Biochemist: This site on the bacterial ribonuclease VapC mixes greasy leucines with aspartates and arginines. How does an antibody Fv cover the former while accommodating the charges?

The target: MILDTNAVSALLAGQNGSLHRILDGADQHHLPLPVIAEYQYGLLRLPRPQRLQSLFRRLEADSIVLLPDRTTADVYATVRQELKTKGQPISENDVWIAALSRQFDLEVVSQDAHFDHVPRIRRISW

The starting Fv: VH: EVKLQQSGAELVKPGASVKLSCTASGFTAAYHQVHWVKQRPGQGLEWIGRIKANNGDIKYDPKFQGKATITVDMYSNIAYLRLTSLTSEDTAVYYCGRWRIILASYLWGAGTTVTVSS VL: DIELTQSPSSVPVTLGESVSISCRSSTSLDDGDGGDQLYWFLQRPGQSPQLLIYYVSRLASGVSDRFSGSGSGTDFTLRISRVEAGDFGVYYCLQSDLEPSTFGSGTKLEIK

This is the structural model for those sequences.
């Protein structure tokens, strides 16, 4: 499974038994580089980020960090073209996340229904 | 079913070595943190260390450096704890665990009793 | 290494009573990286430990709300309301804020 930024945020905030069960049901969790970047940026905006920074380091250590490669760039272009043709654009970071989801055949754990516009990927919400 | 199955009881002499096994079912042990915990008779729990074999990340409590070695065999999906230079202080139950700390998901084996007797 | 000292070491309890168990850290768990990664486990006789509380105060899945956790820094408390027969055993706190992870000294809850 790939964790989107809103899934990371919900998980680290706690008190979400449904999300915990979904993630515990998967053998492996993946953190895309764009998700890491978005979450770290969010932490810079907090007055006291130390607790969440510590928890995020722990989550990262328990996950597979998913880096884009040359194939990801081709998949990104295809996904972006498909969404433009449908008139359903999503954020650039979400296009990268969707590209990684399609390339590696990994479900995206997210509350963002915009991922449902992307052909040949699956979204899990909670 | 996701589980950990630990090897049977061991009776060993002082100065010997022993290798305890912890077989993972329903998940790939190398991609998870596998922890080992010691509990002496009538005593509390002591963390020995953990391994995440897929990235070579191994940590021991300093008290167990040189005493304990934690490994994972990726082909058999078995985690191992090797104990060396055994003394009566090593008589204990040894637990393995898959700890997903952030998910608050702790899977424990049933433990392996090691008895070191002269 | 972070030491966790639990008190009392043993407490006899009558069914239906409430009890509190203390865990004190030798150093503030906040100083490590600003996280309170303190956990509570129950080990019943002859069994592996069971998680009760995570992140100081969060109730683990399937655990009765008769259990609650509180505290920060160096002082943490597990409270058990209306003790039931299944609550007897040894309670351990665990810190995972810094490695090596360390367990508390243990508190035995036993029938009065």
């Amino acid at each position: 499974m790939i964790l989107d930024t809103n899934a990371v945020s919900a998980l680290l905030a706690g008190q979400n038994g449904s999300l915990h069960r979904i993630l515990d049901g998967a053998d492996q969790h993946h953190l895309p580089l764009p998700v890491i970047a978005e979450y770290q940026y969010g932490l810079l905006r907090l007055p006291r980020p130390q607790r969440l920074q510590s928890l995020f380091r722990r989550l990262e250590a328990d996950s597979i960090v998913l880096l884009p490669d040359r194939t990801t760039a081709d998949v990104y272009a295809t996904v972006r073209q498909e969404l433009k043709t449908k008139g359903q654009p999503i954020s650039e970071n979400d296009v990268w996340i969707a590209a990684l989801s399609r390339q590696f055949d990994l479900e995206v754990v997210s509350q963002d229904a915009h991922f449902d516009h992307v052909p040949r990927i699956r979204r899990i919400s909670w | 079913e996701v589980k950990l199955q630990q090897s049977g009881a061991e009776l060993v002499k002082p100065g010997a070595s022993v290798k305890l096994s912890c077989t993972a079912s329903g998940f790939t042990a190398a991609y998870h943190q596998v922890h080992w915990v010691k509990q002496r008779p009538g005593q509390g729990l002591e963390w020995i260390g953990r391994i995440k074999a897929n990235n070579g990340d191994i940590k021991y409590d300093p008290k167990f450096q040189g005493k304990a070695t934690i490994t994972v065999d990726m082909y058999s999906n078995i985690a191992y704890l090797r104990l060396t230079s055994l003394t009566s202080e090593d008589t204990a139950v040894y637990y393995c665990g898959r700890w997903r700390i952030i998910l608050a998901s702790y899977l424990w084996g049933a433990g392996t009793t090691v008895t070191v007797s002269s | 290494d972070i030491e966790l000292t639990q008190s009392p070491s043993s407490v006899p309890v009558t069914l239906g009573e409430s009890v509190s168990i203390s865990c004190r850290s030798s150093t503030s768990l906040d100083d490590g990286d600003g996280g309170d990664q303190l956990y509570w486990f129950l080990q019943r006789p002859g069994q592996s430990p069971q998680l009760l509380i995570y992140y100081v105060s969060r109730l683990a899945s399937g655990v009765s709300d008769r259990f609650s956790g509180s505290g920060s820094g160096t002082d943490f408390t597990l409270r058990i309301s209306r003790v039931e027969a299944g609550d007897f055993g040894v309670y351990y706190c665990l810190q995972s804020d810094l490695e090596p992870s360390t367990f508390g000294s243990g508190t035995k809850l036993e029938i009065k």

Structural biologist: Every structure and binding change here is a model's prediction, not a measurement. HC and LC mark the binder's heavy and light chains, and unprefixed residues are the target's. Numbering is sequential along each chain. The template is the best design so far.

Biochemist: HC I102 rests against L11, L55, R58 and L59, while LC G35 grazes R51. Should I expect HC I102F + LC G35V to boost binding?

Structural biologist: No, expect essentially no change, so the template stays. The phenylalanine trades L55 for L12 and hydrogen-bonds to D62 through its backbone, while the valine meets R51 and R58. Losses elsewhere, including HC R98's salt bridge to D24, may offset that.

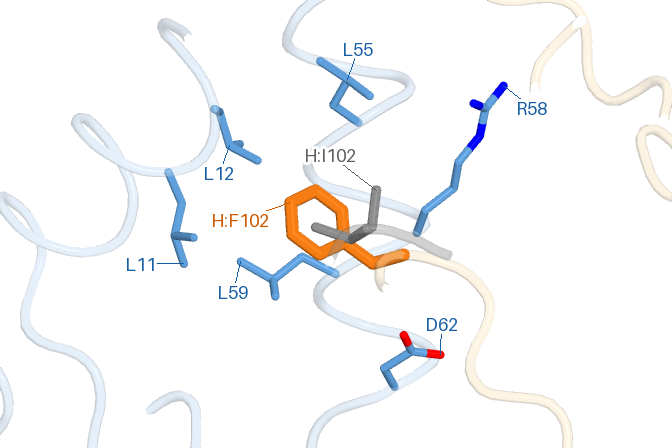
HC I102F beside L11, L12, L59 and D62, with the old side chain gray, the new one orange and target residues blue. These views use one predicted model apiece and draw its polar contacts as dashes; the discussion ignores those that don't recur across predictions.

Biochemist: Next to HC I102, HC L103 touches L11, L23 and D24. The LC G34 and LC D97 backbones bond to R51 and R58, respectively. Would you expect HC I102H + HC L103R + LC G34E + LC D97Q to destabilise the complex?

Structural biologist: Yes, it is likely much destabilised. No reliable pose emerges, but polar side chains at the tip of CDR-H3 plausibly suit the leucines poorly.

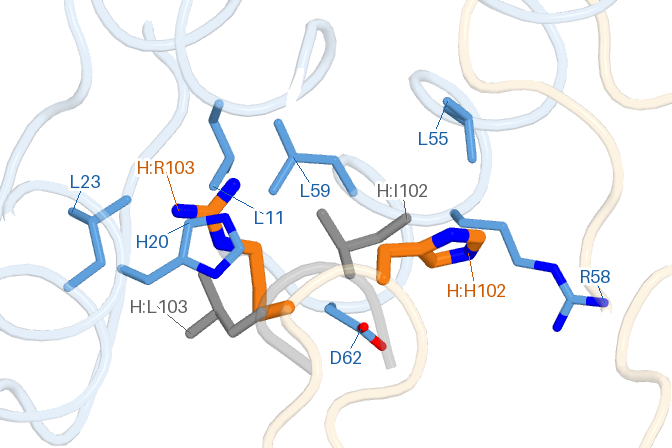
HC I102H + HC L103R laid onto the template's pose, near L11, L23 and L59.

Biochemist: HC Y31 lies against Q28, and HC Q33 bonds to D62. Does HC Y31D + HC Q33H + HC I102F outperform the template?

Structural biologist: Yes, it is predicted to, and becomes the template. The pose shifts: the aspartate touches I64 and makes a backbone bond to Q28, the histidine brushes A61, and the phenylalanine covers L11, L12, R58 and L59. The HC I101 and HC F102 backbones now bond to D62. That may seat the loop better, though the same phenylalanine brought no net gain earlier.

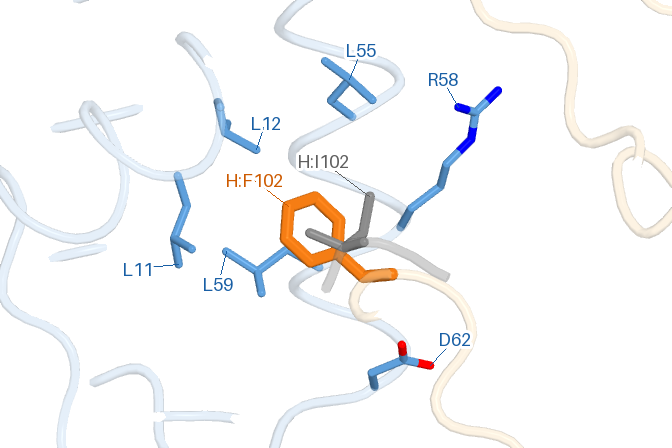
HC I102F among L11, L12, R58, L59 and D62.

Biochemist: HC F27 grazes D27, HC N54 touches I64, and LC Y55 leans on R58. Is binding lower or higher after HC F27L + HC N54M + LC Y55F?

Structural biologist: Much lower, by prediction. With no dependable pose, contacts cannot explain why.

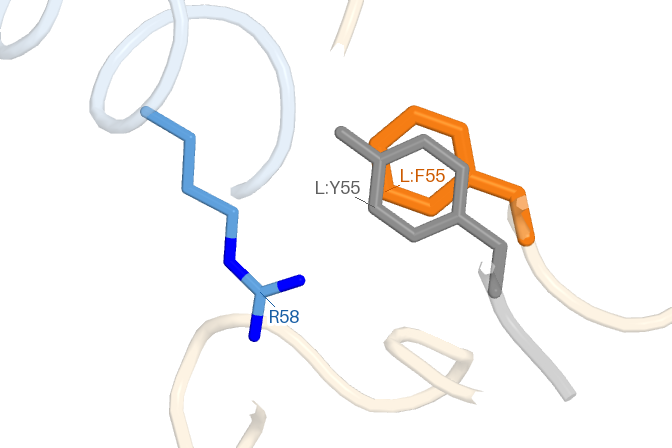
LC Y55F beside the target's R58.

Biochemist: HC H33 and HC S105 skim A61 and D24, respectively, HC F102 covers the leucines, and LC Q37 touches R58. Could HC H33Q + HC F102L + HC S105D + LC Q37D strengthen binding?

Structural biologist: No, it likely weakens it greatly. In a shifted pose, LC D37 forms a salt bridge with R58, but HC L102 misses L11 and L12, and HC D105 has no lasting contact. Reduced nonpolar coverage and repulsion from D24 may outweigh the new ion pair.

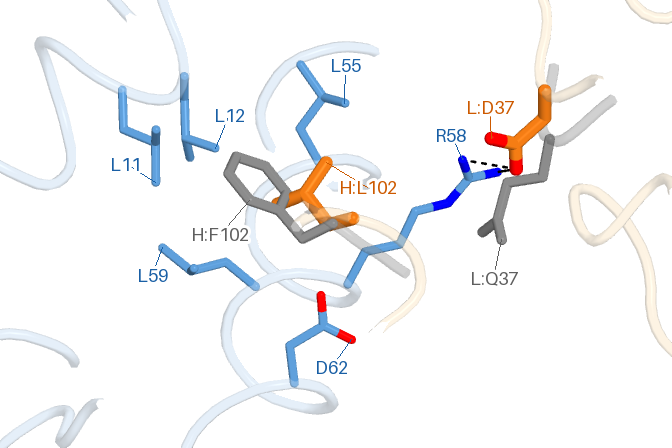
HC F102L + LC Q37D with L11, L12, R58 and L59.

Biochemist: LC G35's backbone bonds to R58, while LC S96 has no consistent partner. Should I expect LC G35V + LC S96N to boost binding?

Structural biologist: Yes, a boost is likely, and both carry forward. The valine nestles against R51 and L55, and the asparagine's backbone bonds to R58. Together they probably hold that helix more closely.

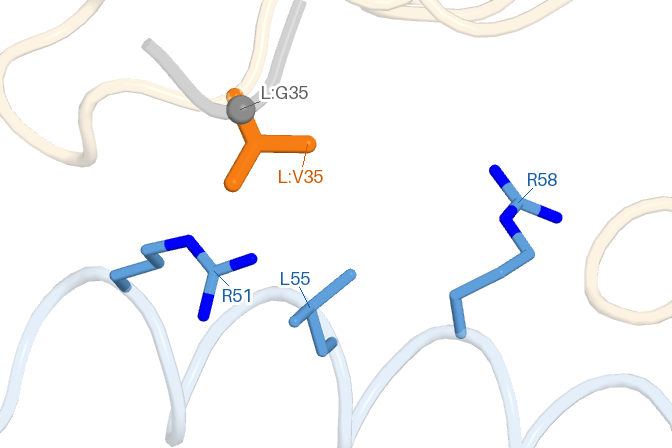
LC G35V with R51, L55 and R58.

Biochemist: HC R100 bonds to the backbones of L23, D24 and A26, and HC F27 still grazes D27. Changing these and the two residues just installed, would HC F27P + HC R100K + LC V35P + LC N96V destabilise the complex?

Structural biologist: Yes, severe destabilisation is likely, and the pose is uncertain. Lysine may not reproduce arginine's spread of hydrogen bonds, and prolines could distort the loops.

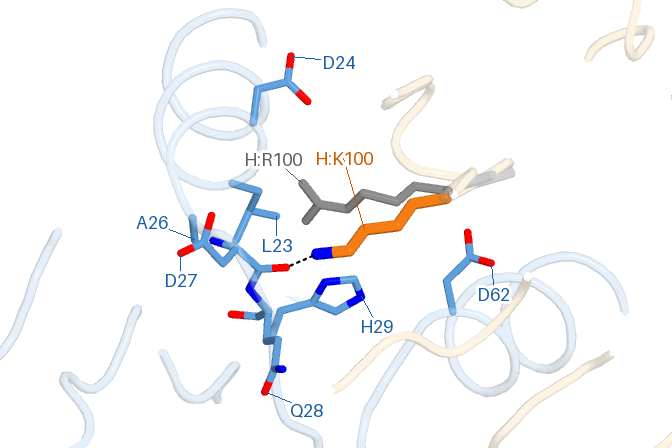
HC R100K near L23, D24 and A26.

Biochemist: HC D31 contacts Q28 and I64. HC I101, HC F102 and LC N96 all meet R58, the first two also bonding to D62. Does HC D31Y + HC I101Y + HC F102L + LC N96S outperform the template?

Structural biologist: No, it is predicted to underperform. The tyrosines touch Q28 and R58, but both backbone bonds to D62 vanish, and the leucine falls short of L11 and L12. That suggests a less well seated CDR-H3.

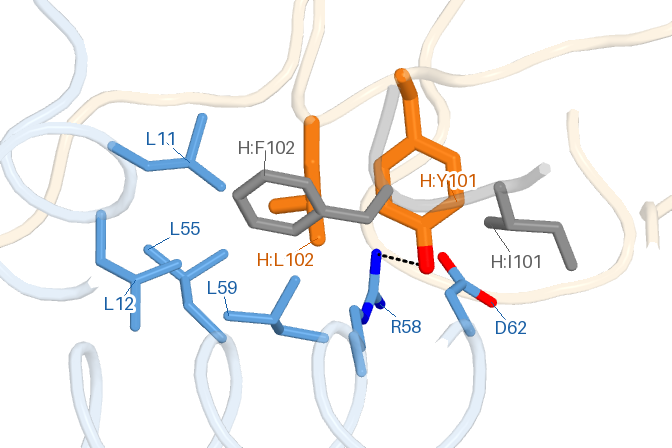
HC I101Y + HC F102L with L11, L12, R58 and D62.

Biochemist: HC R100 holds the backbone around D24, HC I101 meets R58 and D62, and HC L103 touches H20 and L23. Is binding lower or higher after HC R100G + HC I101H + HC L103F?

Structural biologist: Far lower, in the model. The new phenylalanine reaches L11, L23, H29, L59 and D62, but glycine forfeits the arginine's bonds, and histidine leaves R58 for A61. Wider packing apparently cannot compensate.

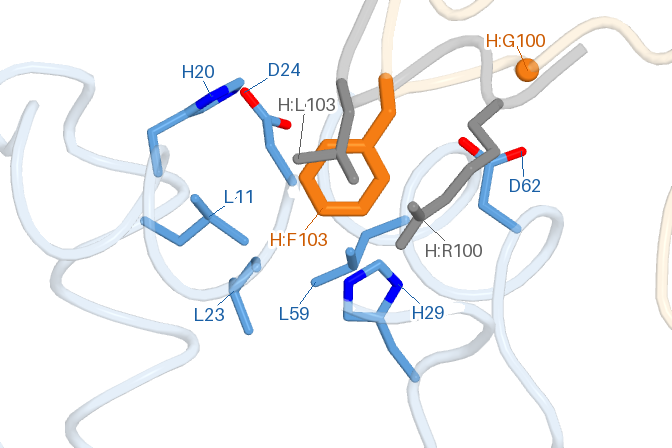
HC R100G + HC L103F with L23, D24, H29 and D62.

Biochemist: HC F27 skims D27, HC H33 skims A61 and D62, HC I101 leans on R58, and HC S105 bonds to D24. Could HC F27N + HC H33W + HC I101E + HC S105R tighten binding?

Structural biologist: No, it likely loosens it sharply. The pose moves, and the arginine reaches the backbones of D24 and A26, but the tryptophan finds no stable partner. The glutamate only brushes R58 and loses the bond to D62, whose negative charge may repel it.

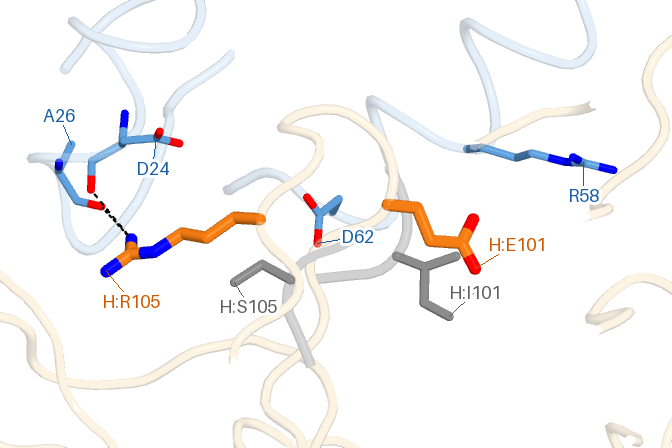
HC I101E + HC S105R with D24, A26, R58 and D62.

Biochemist: HC D31 and HC N54 both touch I64, and LC N96 bonds to R58. Should I expect HC D31Y + HC N54Y + LC N96S to boost binding?

Structural biologist: No, expect a decline. Both tyrosines meet I64, but the backbone bonds from HC position 31 to Q28 and LC position 96 to R58 disappear. Both designs carrying HC D31Y + LC N96S decline, which casts suspicion on that pair without separating them.

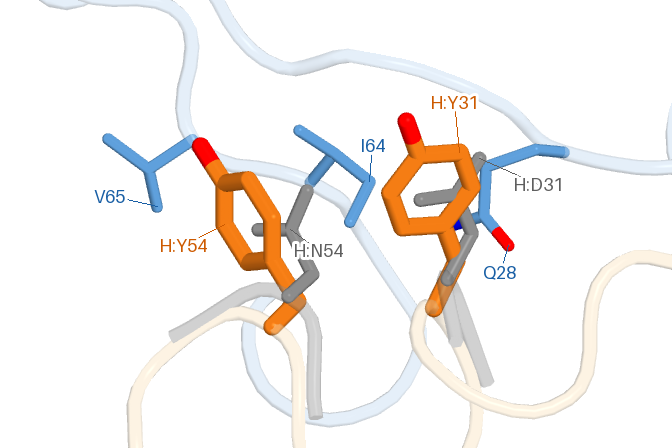
HC D31Y + HC N54Y with Q28, I64 and V65.

Biochemist: HC D31 contacts Q28 and I64 near the like-charged D27, and HC I101 rests on R58. Would you expect HC D31E + HC I101L to destabilise the complex?

Structural biologist: Yes, likely by a large margin. The glutamate keeps the aspartate's contacts, while the leucine keeps the D62 bond but loses R58. Some packing elsewhere on Q28 and I64 also goes. Side-chain length and branching may matter, though these contacts hardly explain so large a drop.

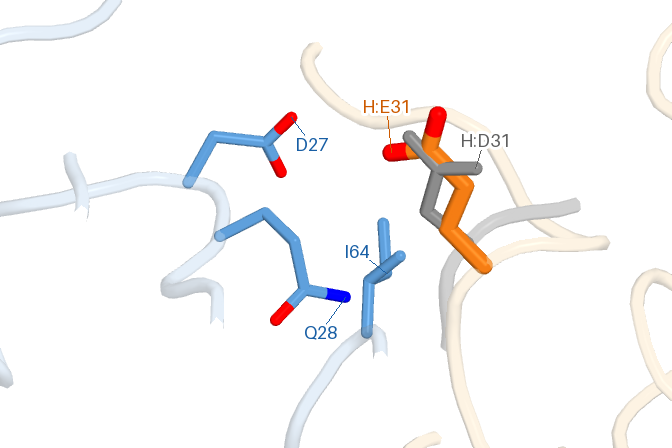
HC D31E with D27, Q28 and I64.

Biochemist: HC G26 has no regular contact, HC F27 grazes D27, HC K52 bonds to the A61 and S63 backbones, and LC Y55 brushes L55 and R58. Does HC G26D + HC F27Y + HC K52N + LC Y55R outperform the template?

Structural biologist: No, it is predicted to fall far short, without a trustworthy pose. Asparagine may be too short to replace the lysine, and the new arginine could repel R58.

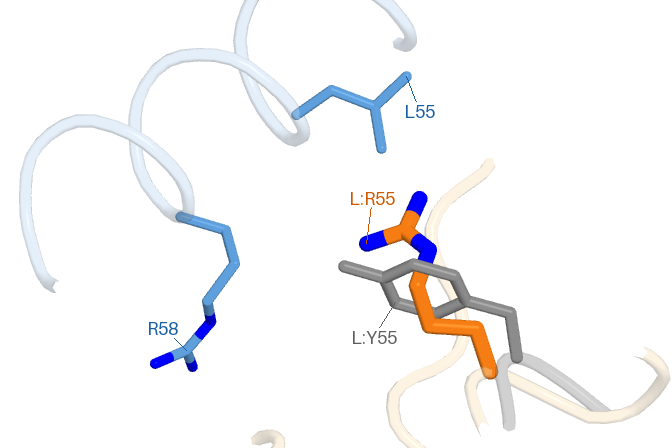
LC Y55R laid onto the template's pose, beside the target's L55 and R58.

Biochemist: HC N54 touches I64, while HC N55, LC D36 and LC P100 lack persistent contacts. Is binding lower or higher after HC N54Y + HC N55Y + LC D36E + LC P100T?

Structural biologist: Higher, by prediction, so this becomes the template. HC Y54 keeps I64, and HC Y55 bonds to V65's backbone, plausibly extending the interface along that strand. Neither LC substitution gains a partner, though indirect effects are possible. Elsewhere, HC R100 exchanges its bonds to the target backbone for a salt bridge with D24, and LC D33 pairs with R58.

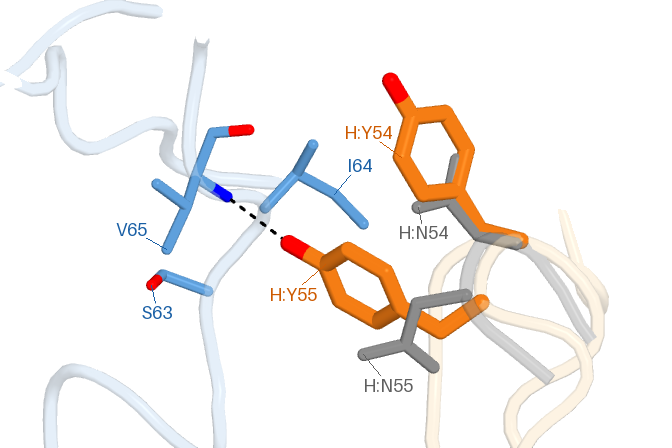
HC N54Y + HC N55Y with S63, I64 and V65.

Biochemist: HC K52 holds A61 and S63, HC F102 covers the leucines, LC D33 engages Q50, S54 and R58, and LC L98 touches R58. Could HC K52L + HC F102G + LC D33A + LC L98V boost binding?

Structural biologist: No, it likely reduces it greatly. No pose is convincing, but removing the aromatic ring and two charged partners presumably costs both packing and polar bonds.

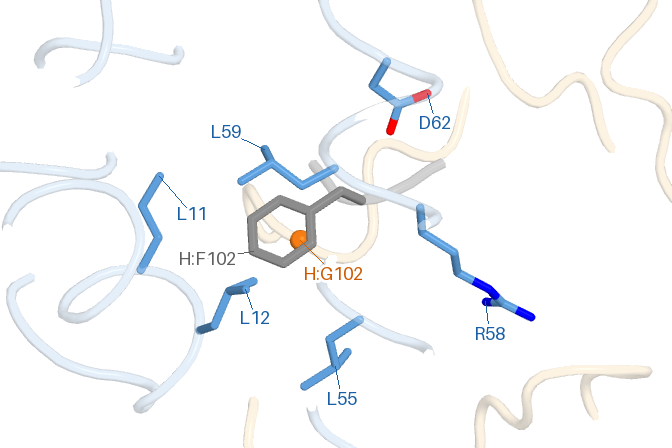
HC F102G with L11, L12, R58 and L59.

Biochemist: Which design is best overall?

Structural biologist: The one carrying HC Y31D + HC Q33H + HC N54Y + HC N55Y + HC I102F + LC G35V + LC D36E + LC S96N + LC P100T. It is predicted to bind far better than the start, with a confidently modelled interface.

Its sequence: VH: EVKLQQSGAELVKPGASVKLSCTASGFTAADHHVHWVKQRPGQGLEWIGRIKAYYGDIKYDPKFQGKATITVDMYSNIAYLRLTSLTSEDTAVYYCGRWRIFLASYLWGAGTTVTVSS VL: DIELTQSPSSVPVTLGESVSISCRSSTSLDDGDGVEQLYWFLQRPGQSPQLLIYYVSRLASGVSDRFSGSGSGTDFTLRISRVEAGDFGVYYCLQNDLETSTFGSGTKLEIK

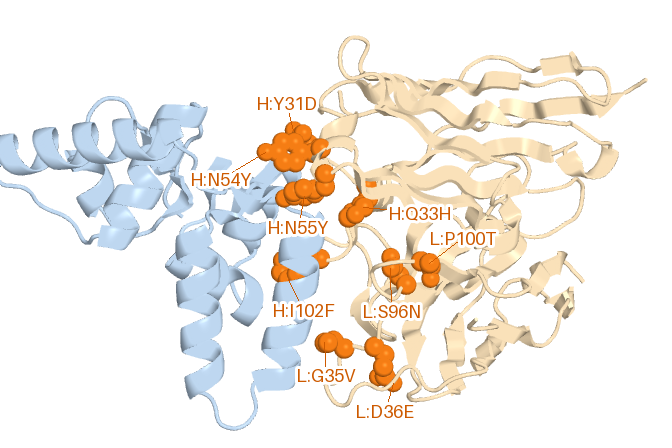
The whole final complex, with the target pale blue, the binder pale orange and side chains that differ from the start as orange spheres.

Biochemist: So what does this target want from a binder?

Structural biologist: The substitutions come in groups, so individual preferences are inferences. The predictions favor a hydrophobic CDR-H3 tip: HC I101 against R58, HC F102 over L11, L12 and L59, and HC L103 against H20 and L23, with their backbones bonding to D62.

Around it, they favor long basic side chains, HC R100 near D24 and HC K52 at the A61 and S63 backbones. The short HC D31 fits by Q28, and tyrosines at HC positions 54 and 55 follow I64 and V65. On the light chain, they favor nonpolar LC V35 against L55, accompanied by LC N96, and acidic LC D33 by S54 and R58.

They disfavor shrinking HC F102, replacing HC I101, putting charge on the tip, or stripping away the polar partners around it. An added salt bridge or a larger ring is not predicted to rescue the designs that make such sacrifices.